Mutating a nanobody against an archaeal acetyltransferase

The target is an acetyltransferase from Archaeoglobaceae, annotated as including an N-acetylase of ribosomal protein.

Target sequence: MFSLEEITIRKASLEDYTEEKYEFIYNWMSQVADYLYFTPKRERMEKDRIRFLASLESNLTVVAVTNDGKVVGQCQLFKSDSPKLSHVAKVGIAVAPSYWRKGIGTALLRKIEEIAKSEGIIKIEAEVIAPNTAALNLFKKNGYHQEGRRLKKFNFKGSLVDEIEFGKFL

Starting nanobody, numbered sequentially along the chain: QVQLVESGGGLVQAGGSLRLSCAASGIHVMIADMAWYRQDPGKQRALVARIDIYDDITYDDSVKGRFTISRDNAKNTVHLQMNSLKPEDTAVYYCNARRFFWEDDYWGQGTQVTVSS

This is the structural model for those sequences.
Amino acid sequence: MFSLEEITIRKASLEDYTEEKYEFIYNWMSQVADYLYFTPKRERMEKDRIRFLASLESNLTVVAVTNDGKVVGQCQLFKSDSPKLSHVAKVGIAVAPSYWRKGIGTALLRKIEEIAKSEGIIKIEAEVIAPNTAALNLFKKNGYHQEGRRLKKFNFKGSLVDEIEFGKFL
Amino acid sequence: QVQLVESGGGLVQAGGSLRLSCAASGIHVMIADMAWYRQDPGKQRALVARIDIYDDITYDDSVKGRFTISRDNAKNTVHLQMNSLKPEDTAVYYCNARRFFWEDDYWGQGTQVTVSS
């Protein structure tokens, strides 16, 4: 009988993205790549890791980590440099498919929203393609409201699909 | 705040070469879509070359095989190597950066390239 893994929700650190740990992330990201603008490619994995590490300097990042140090979910907050948009940030979130429906997405959002609010962010926006019903439900359940719809914005497996625009005031 | 500064433009004879450079501050070129655009008098800026955060490169058809875009992450610069220049390559060339996830564009002030017959 397996014990259920304990999941920690915390700010990311450089040690979360070592070569072997990033390979684990890269592999589960490939399972959800159809929903993302990012497409993992094996020959680019180390370059993508280095780029992601650089992004940690600019983008608040929260991770869901197993007790053996594997990242099974991550959430990033992207701020604009415009002073007119200094109160707004966009969020991106992904959770390993084998860890869905365990409250991890909600925990990641709550943690990043808490930190964002303490840093002066008033509004968080998210963009979700229409076929991604898991993400649509996650954002709706967490108090995000639909603010718009971009028609046929995303190529999903050869079909053009809409993108839903969400917003939440903190 | 993001600042982009172009250099390397000038006057060159047809068939010659120039290397344009774009020095960035306030943004890492490694995590931004970087591009070179050109502007002809009376026209809108047109894409010449783009290198995205995944190092996927797009060239305008008129420059393929002659121009090469590259990124130097250590110096935080982007370059456009322009070979086999033609008089029709005469334009002001602009460096462009777009931060991932936002549609905010950042532009340099431009550098003049003039190719004489």

Every structure and binding outcome here comes from computation, and nothing has been measured.

1. Problem: What does M30→Y + Y54→Q do to the starting design, our first template? M30 in CDR1 rests on target I50, R51 and A54, and Y54 in CDR2 on target F38 and R44. Solution: The pair is expected to hurt and is dropped. No reliable pose emerges. Tyrosine may crowd the target helix, or glutamine may be a poor substitute for a ring beside F38.

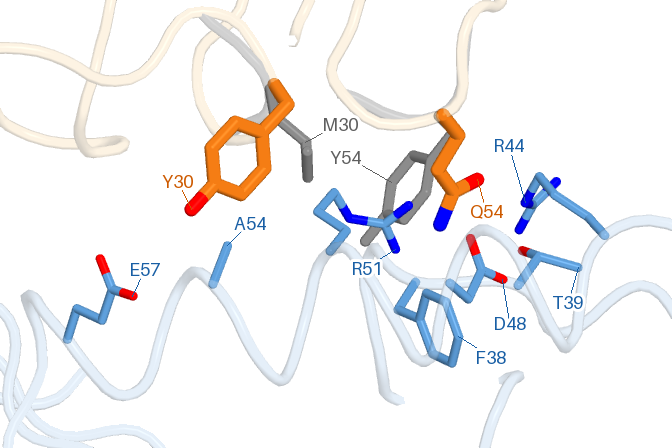
M30→Y + Y54→Q overlaid on the template's pose near target F38, R44, R51 and A54, with old side chains gray, new ones orange and target residues blue. Dashes in these pictures mark polar contacts in a single prediction; the text goes by what most predictions agree on, which may be fewer bonds.

2. Problem: How does R99→Y + W102→E fare in CDR3? R99 forms a salt bridge with target D81. W102 hydrogen-bonds to the backbone of target F78 and K79, and lies against both, plus S80, L85, V88, A89 and K90. Solution: This variant is predicted to bind worse, so the template stays. Its placement is uncertain. Glutamate probably cannot fill tryptophan's largely nonpolar site, though losing the R99 charge could also matter.

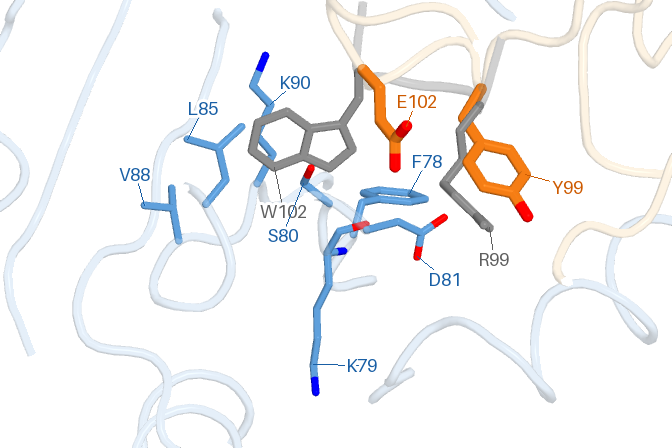
R99→Y + W102→E overlaid on the template's pose near target F78, K79, D81 and K90.

3. Problem: What happens with I53→E alone? In CDR2, I53 leans on target R51 and makes a backbone hydrogen bond to it. Solution: The mutation is computed to be unfavorable and is set aside. With no dependable pose, the contacts offer no explanation, but an acid near an arginine evidently does not guarantee a gain.

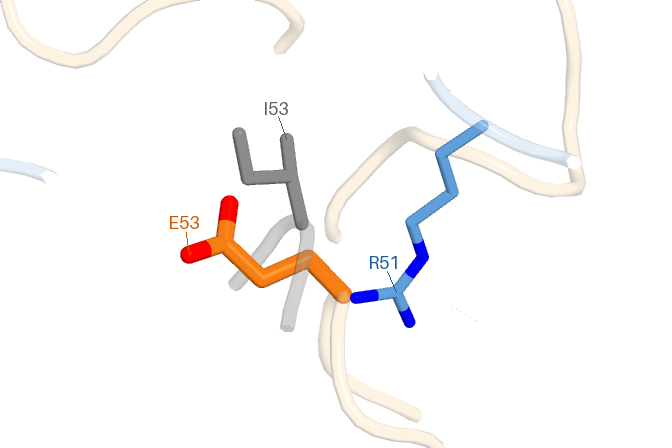
I53→E beside target R51.

4. Problem: What about F100→P + F101→K? Both CDR3 phenylalanines touch target F78, and F101 also meets target K90, with a backbone hydrogen bond. Solution: The modelled interface improves, and both mutations enter the template. P100 has no consistent contact, while K101 keeps those of F101. Proline may stiffen the loop, and lysine's long hydrocarbon stem can pack in place of a ring, but their effects cannot be separated.

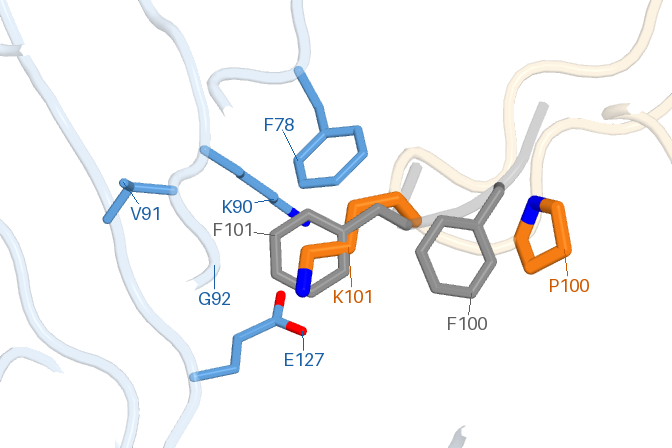
F100→P + F101→K near target F78, K90 and E127.

5. Problem: What does M30→L + I53→E do? M30 sits against target I50, R51 and A54, and I53 packs and backbone-bonds with target R51. Solution: The pair is expected to help and is carried forward. L30 touches R51 and A54 and gains a backbone hydrogen bond to R51, while E53 keeps only its backbone bond. Binder Y54 now reaches target Y37, and binder D55 meets target R51 but also nears the like-charged D48. Since I53→E was unfavorable in round 3, its effect probably depends on L30 or the altered CDR3.

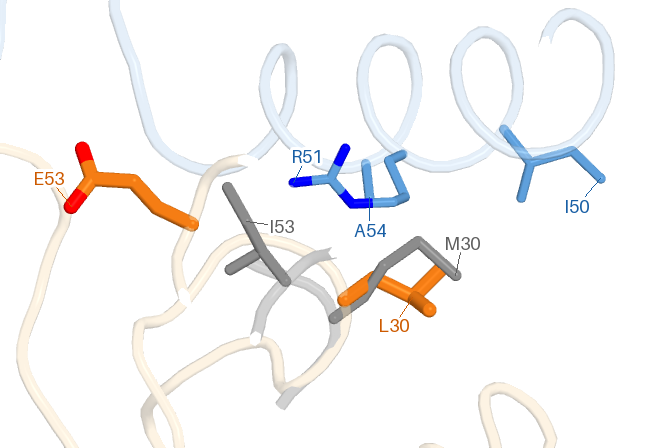
M30→L + I53→E beside target I50, R51 and A54.

6. Problem: How does the template respond to H28→V + Y106→K? H28 in CDR1 touches target A54, and Y106 in CDR3 hydrogen-bonds to target D81. Solution: Predicted binding is far worse, and neither mutation is kept. The complex has no trustworthy pose. Lysine might complement D81 in charge, but a flexible chain may not hold the geometry that a ring does. Valine could also be responsible.

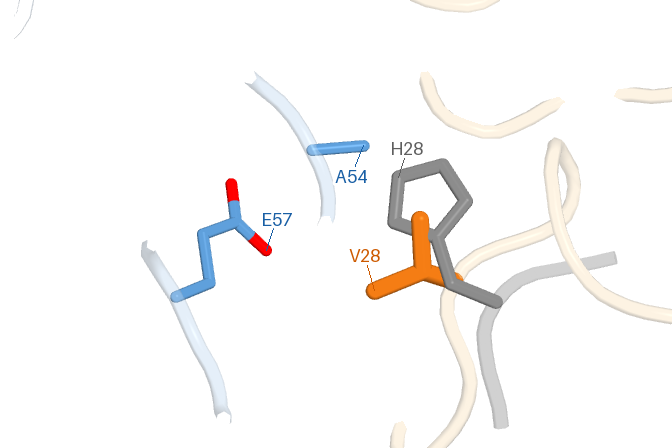
H28→V near target A54 and E57.

7. Problem: What follows from Y54→D + W102→Y? Y54 lies on target Y37 and F38, while W102 occupies the site lined by target F78, L85, V88 and their neighbors. Solution: The modelled interface deteriorates sharply, leaving the template unchanged. No pose is convincing. Aspartate gives up aromatic packing, and tyrosine may be unable to match the breadth and hydrogen bonding of tryptophan.

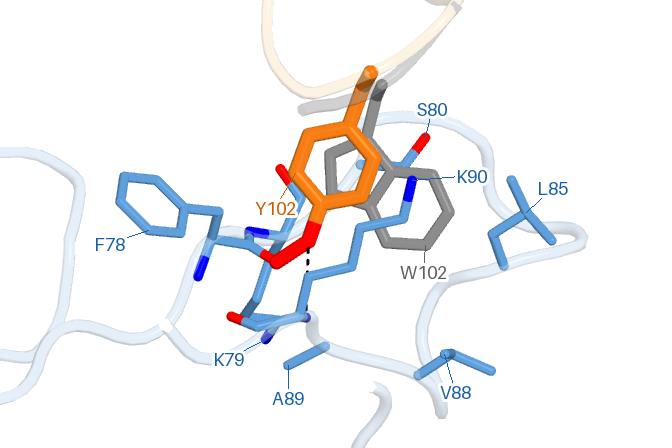
W102→Y among target F78, K79, L85, V88 and K90.

8. Problem: What is the effect of L30→Q + K101→F? L30 contacts target R51 and A54, K101 contacts target F78 and K90, and each makes a backbone hydrogen bond. Solution: The combination is computed to be strongly unfavorable and is discarded. Its docking is unresolved. A polar amide may suit the helix surface less than leucine does, and restoring F101 may undo part of round 4.

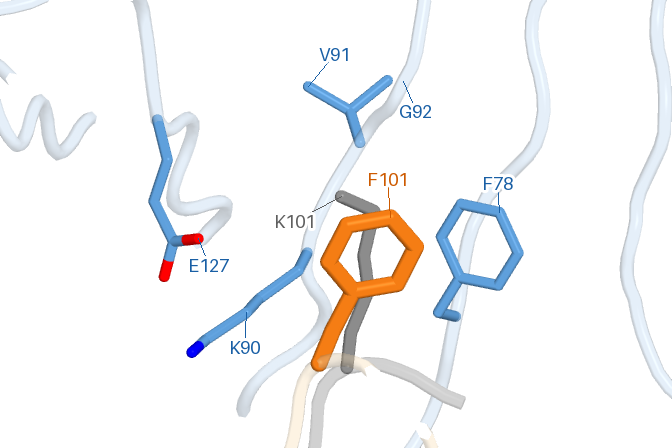
K101→F near target F78, K90 and E127.

9. Problem: What does H28→N do by itself? The CDR1 histidine rests against target A54. Solution: The variant is predicted to bind better and becomes the template. N28 only grazes A54, so no new contact explains the gain. A small polar residue may simply fit this edge of the interface more easily.

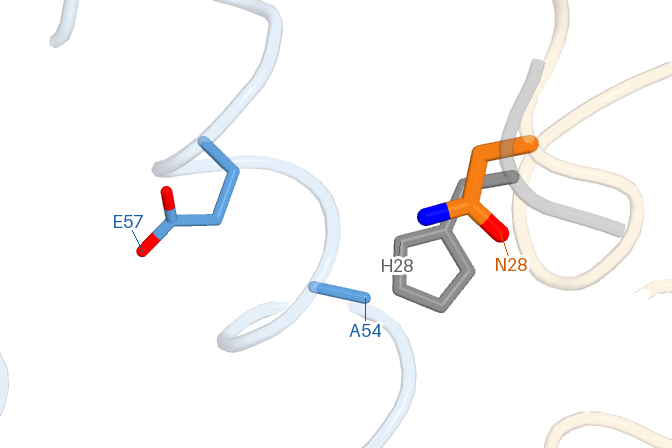
H28→N near target A54 and E57.

10. Problem: How does Y54→F + Y106→K turn out? Y54 packs against target Y37 and F38 and now backbone-bonds to target R44, while Y106 hydrogen-bonds to target D81. Solution: These mutations are expected to hurt badly and are left behind. The pose is again uncertain. Y106→K also appeared in round 6, which makes it a suspect, although removing the Y54 hydroxyl could contribute.

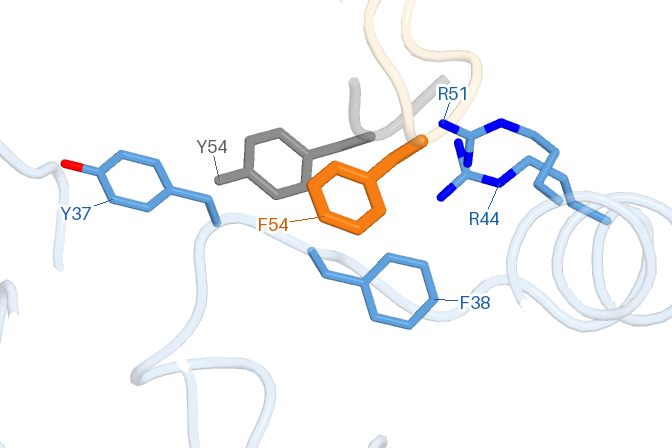
Y54→F overlaid on the template's pose near target Y37, F38 and R44.

11. Problem: What comes of L30→F + Y106→I? L30 covers target I50, R51 and A54, with a backbone bond to R51, and Y106 bonds to target D81. Solution: The modelled interface deteriorates, so the template stands. F30 keeps I50 and R51 but loses A54, and I106 hardly reaches D81. The ring may fit the helix less snugly, and isoleucine's side chain cannot hydrogen-bond.

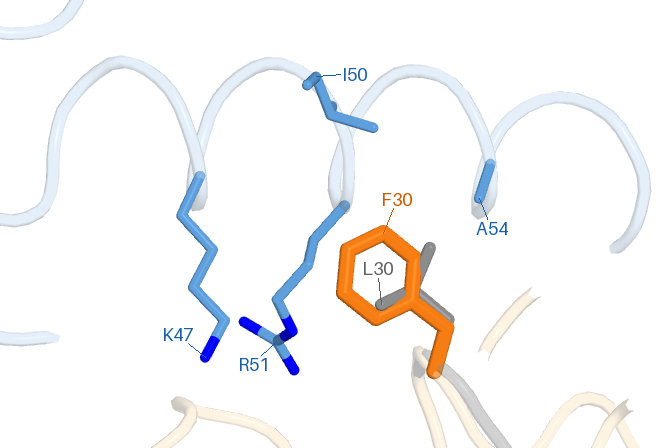
L30→F beside target I50, R51 and A54.

12. Problem: What about Y54→D + P100→W? Y54 contacts target Y37, F38 and R44, and in this template P100 rests on target F78. Solution: This design is predicted to bind much worse and is not retained. It finds no reliable pose. As in round 7, aspartate removes a ring from an aromatic patch, while replacing proline may also disturb the shape of CDR3.

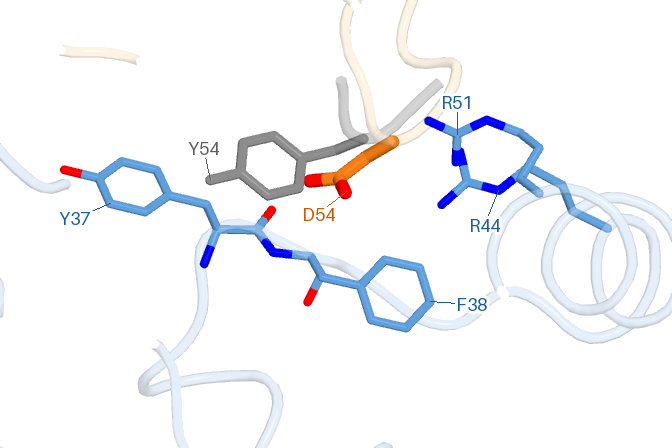
Y54→D overlaid on the template's pose near target Y37, F38 and R44.

13. Problem: What happens when L30→M + K101→F restores two starting residues? L30 lies on target I50, R51 and A54, and K101 on target F78 and K90. Solution: The reversal is computed to be highly unfavorable, so L30 and K101 stay. M30 misses A54. F101 reproduces lysine's contacts, but binder P100 loses target F78. These modest shifts may reflect a poorer fit, yet hardly explain so large a drop.

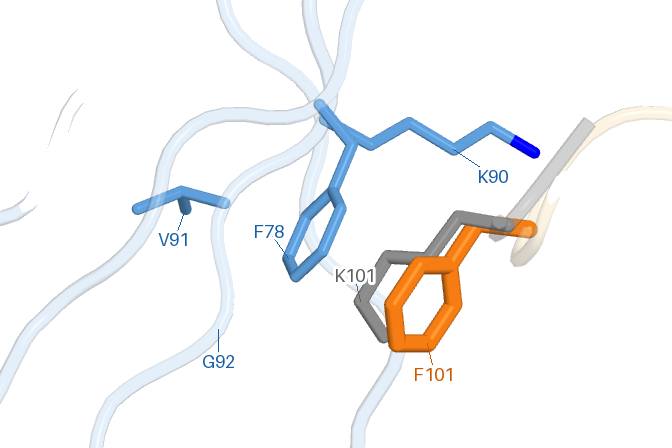
K101→F near target F78 and K90.

14. Problem: How does D55→G + Y106→H fare? D55 in CDR2 touches target R44 and R51 and forms salt bridges with target K47 and R51, but sits near the acidic D48. Y106 hydrogen-bonds to target D81. Solution: Together they are expected to help, and both join the template. G55 just brushes R44 and R51, while H106 both bonds to and packs against D81. Relief from D48 repulsion may offset the lost salt bridges, or histidine's fit may supply the gain.

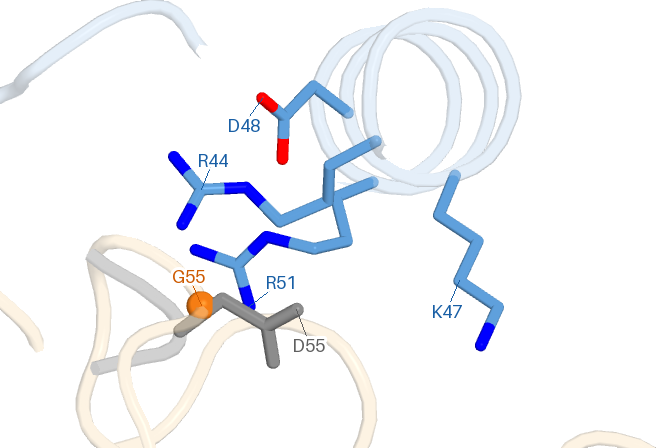
D55→G near target R44, K47, D48 and R51.

15. Problem: Does E103→P matter? This CDR3 glutamate has no lasting contact with the target. Solution: Predicted binding is essentially unchanged, and the template keeps E103. Proline makes no stable contact either, suggesting that the loop tolerates it at a position with little direct role.

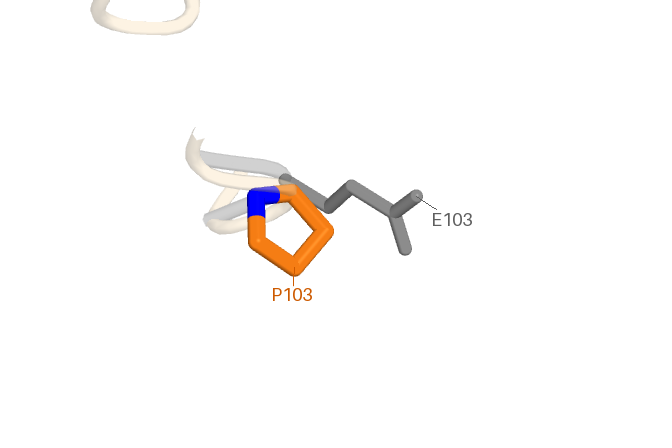
E103→P, with no target residue close enough to draw.

16. Problem: What does I31→V + D56→I do? I31 in CDR1 packs against target A54 and S55, and D56 in CDR2 forms salt bridges with target K41 and R44. Solution: The pair is computed to be unfavorable and is passed over. V31 retains both contacts, but I56 only skims R44, making the lost charge pairing the likelier cause. The backbone bond from binder L30 to target R51 also disappears, while binder Y54 gains one.

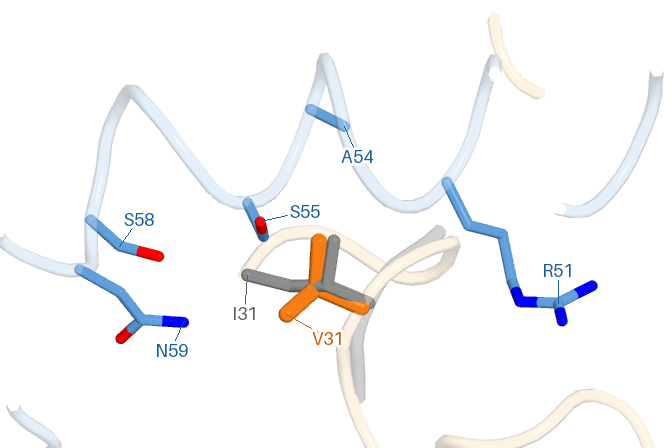
I31→V near target A54 and S55.

17. Problem: What results from E53→W + R99→I? E53 backbone-bonds to target R51, and R99 packs against target D81 and forms a salt bridge with it. Solution: The variant is predicted to bind worse, and the template holds. W53 keeps its bond and adds packing on target R51, S55 and F78, while I99 touches D81 without pairing charges. Binder H106 stops packing on D81, and binder Y54 again replaces L30 in bonding to R51. The added surface apparently fails to offset these losses.

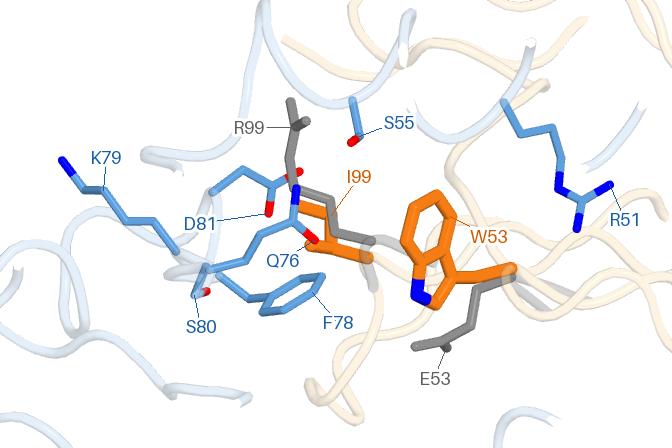
E53→W + R99→I near target R51, S55, F78 and D81.

The best design is the round 14 template, carrying H28→N + M30→L + I53→E + D55→G + F100→P + F101→K + Y106→H. It has a confidently modelled interface and is predicted to bind far better than the start.

Final sequence: QVQLVESGGGLVQAGGSLRLSCAASGINVLIADMAWYRQDPGKQRALVARIDEYGDITYDDSVKGRFTISRDNAKNTVHLQMNSLKPEDTAVYYCNARRPKWEDDHWGQGTQVTVSS

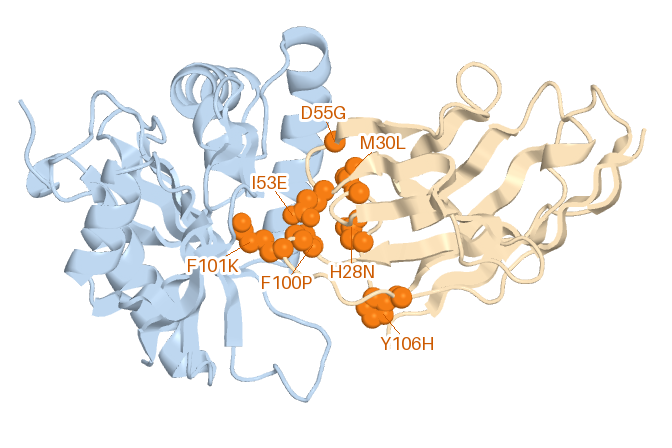
The final complex, with the target pale blue, the binder pale orange and side chains that differ from the start as orange spheres.

What does this target want? Most mutations came in pairs, so single-position preferences remain inferences. In CDR3, the predictions favor W102 across target F78, K79, S80, L85, V88, A89 and K90, preceded by P100 on F78 and K101 on F78 and K90. Around target S80 and D81, they favor polar partners: D104 for the serine, and a positive R99 and a hydrogen-bonding ring such as H106 for the aspartate.

On the target helix around R51 and A54, the predictions favor aliphatic L30 and I31, with a small polar N28 at the edge. Binder position 53 contributes a backbone bond, and its preferred side chain seems to depend on context. CDR2 also supplies aromatic Y54 for target Y37 and F38, and acidic D56 for target K41 and R44, with glycine accepted between them.

The predictions argue against replacing binder W102 or Y54, removing the charges at 56 and 99, putting a bulky ring or polar amide at 30, returning phenylalanine to 101, or placing lysine at 106.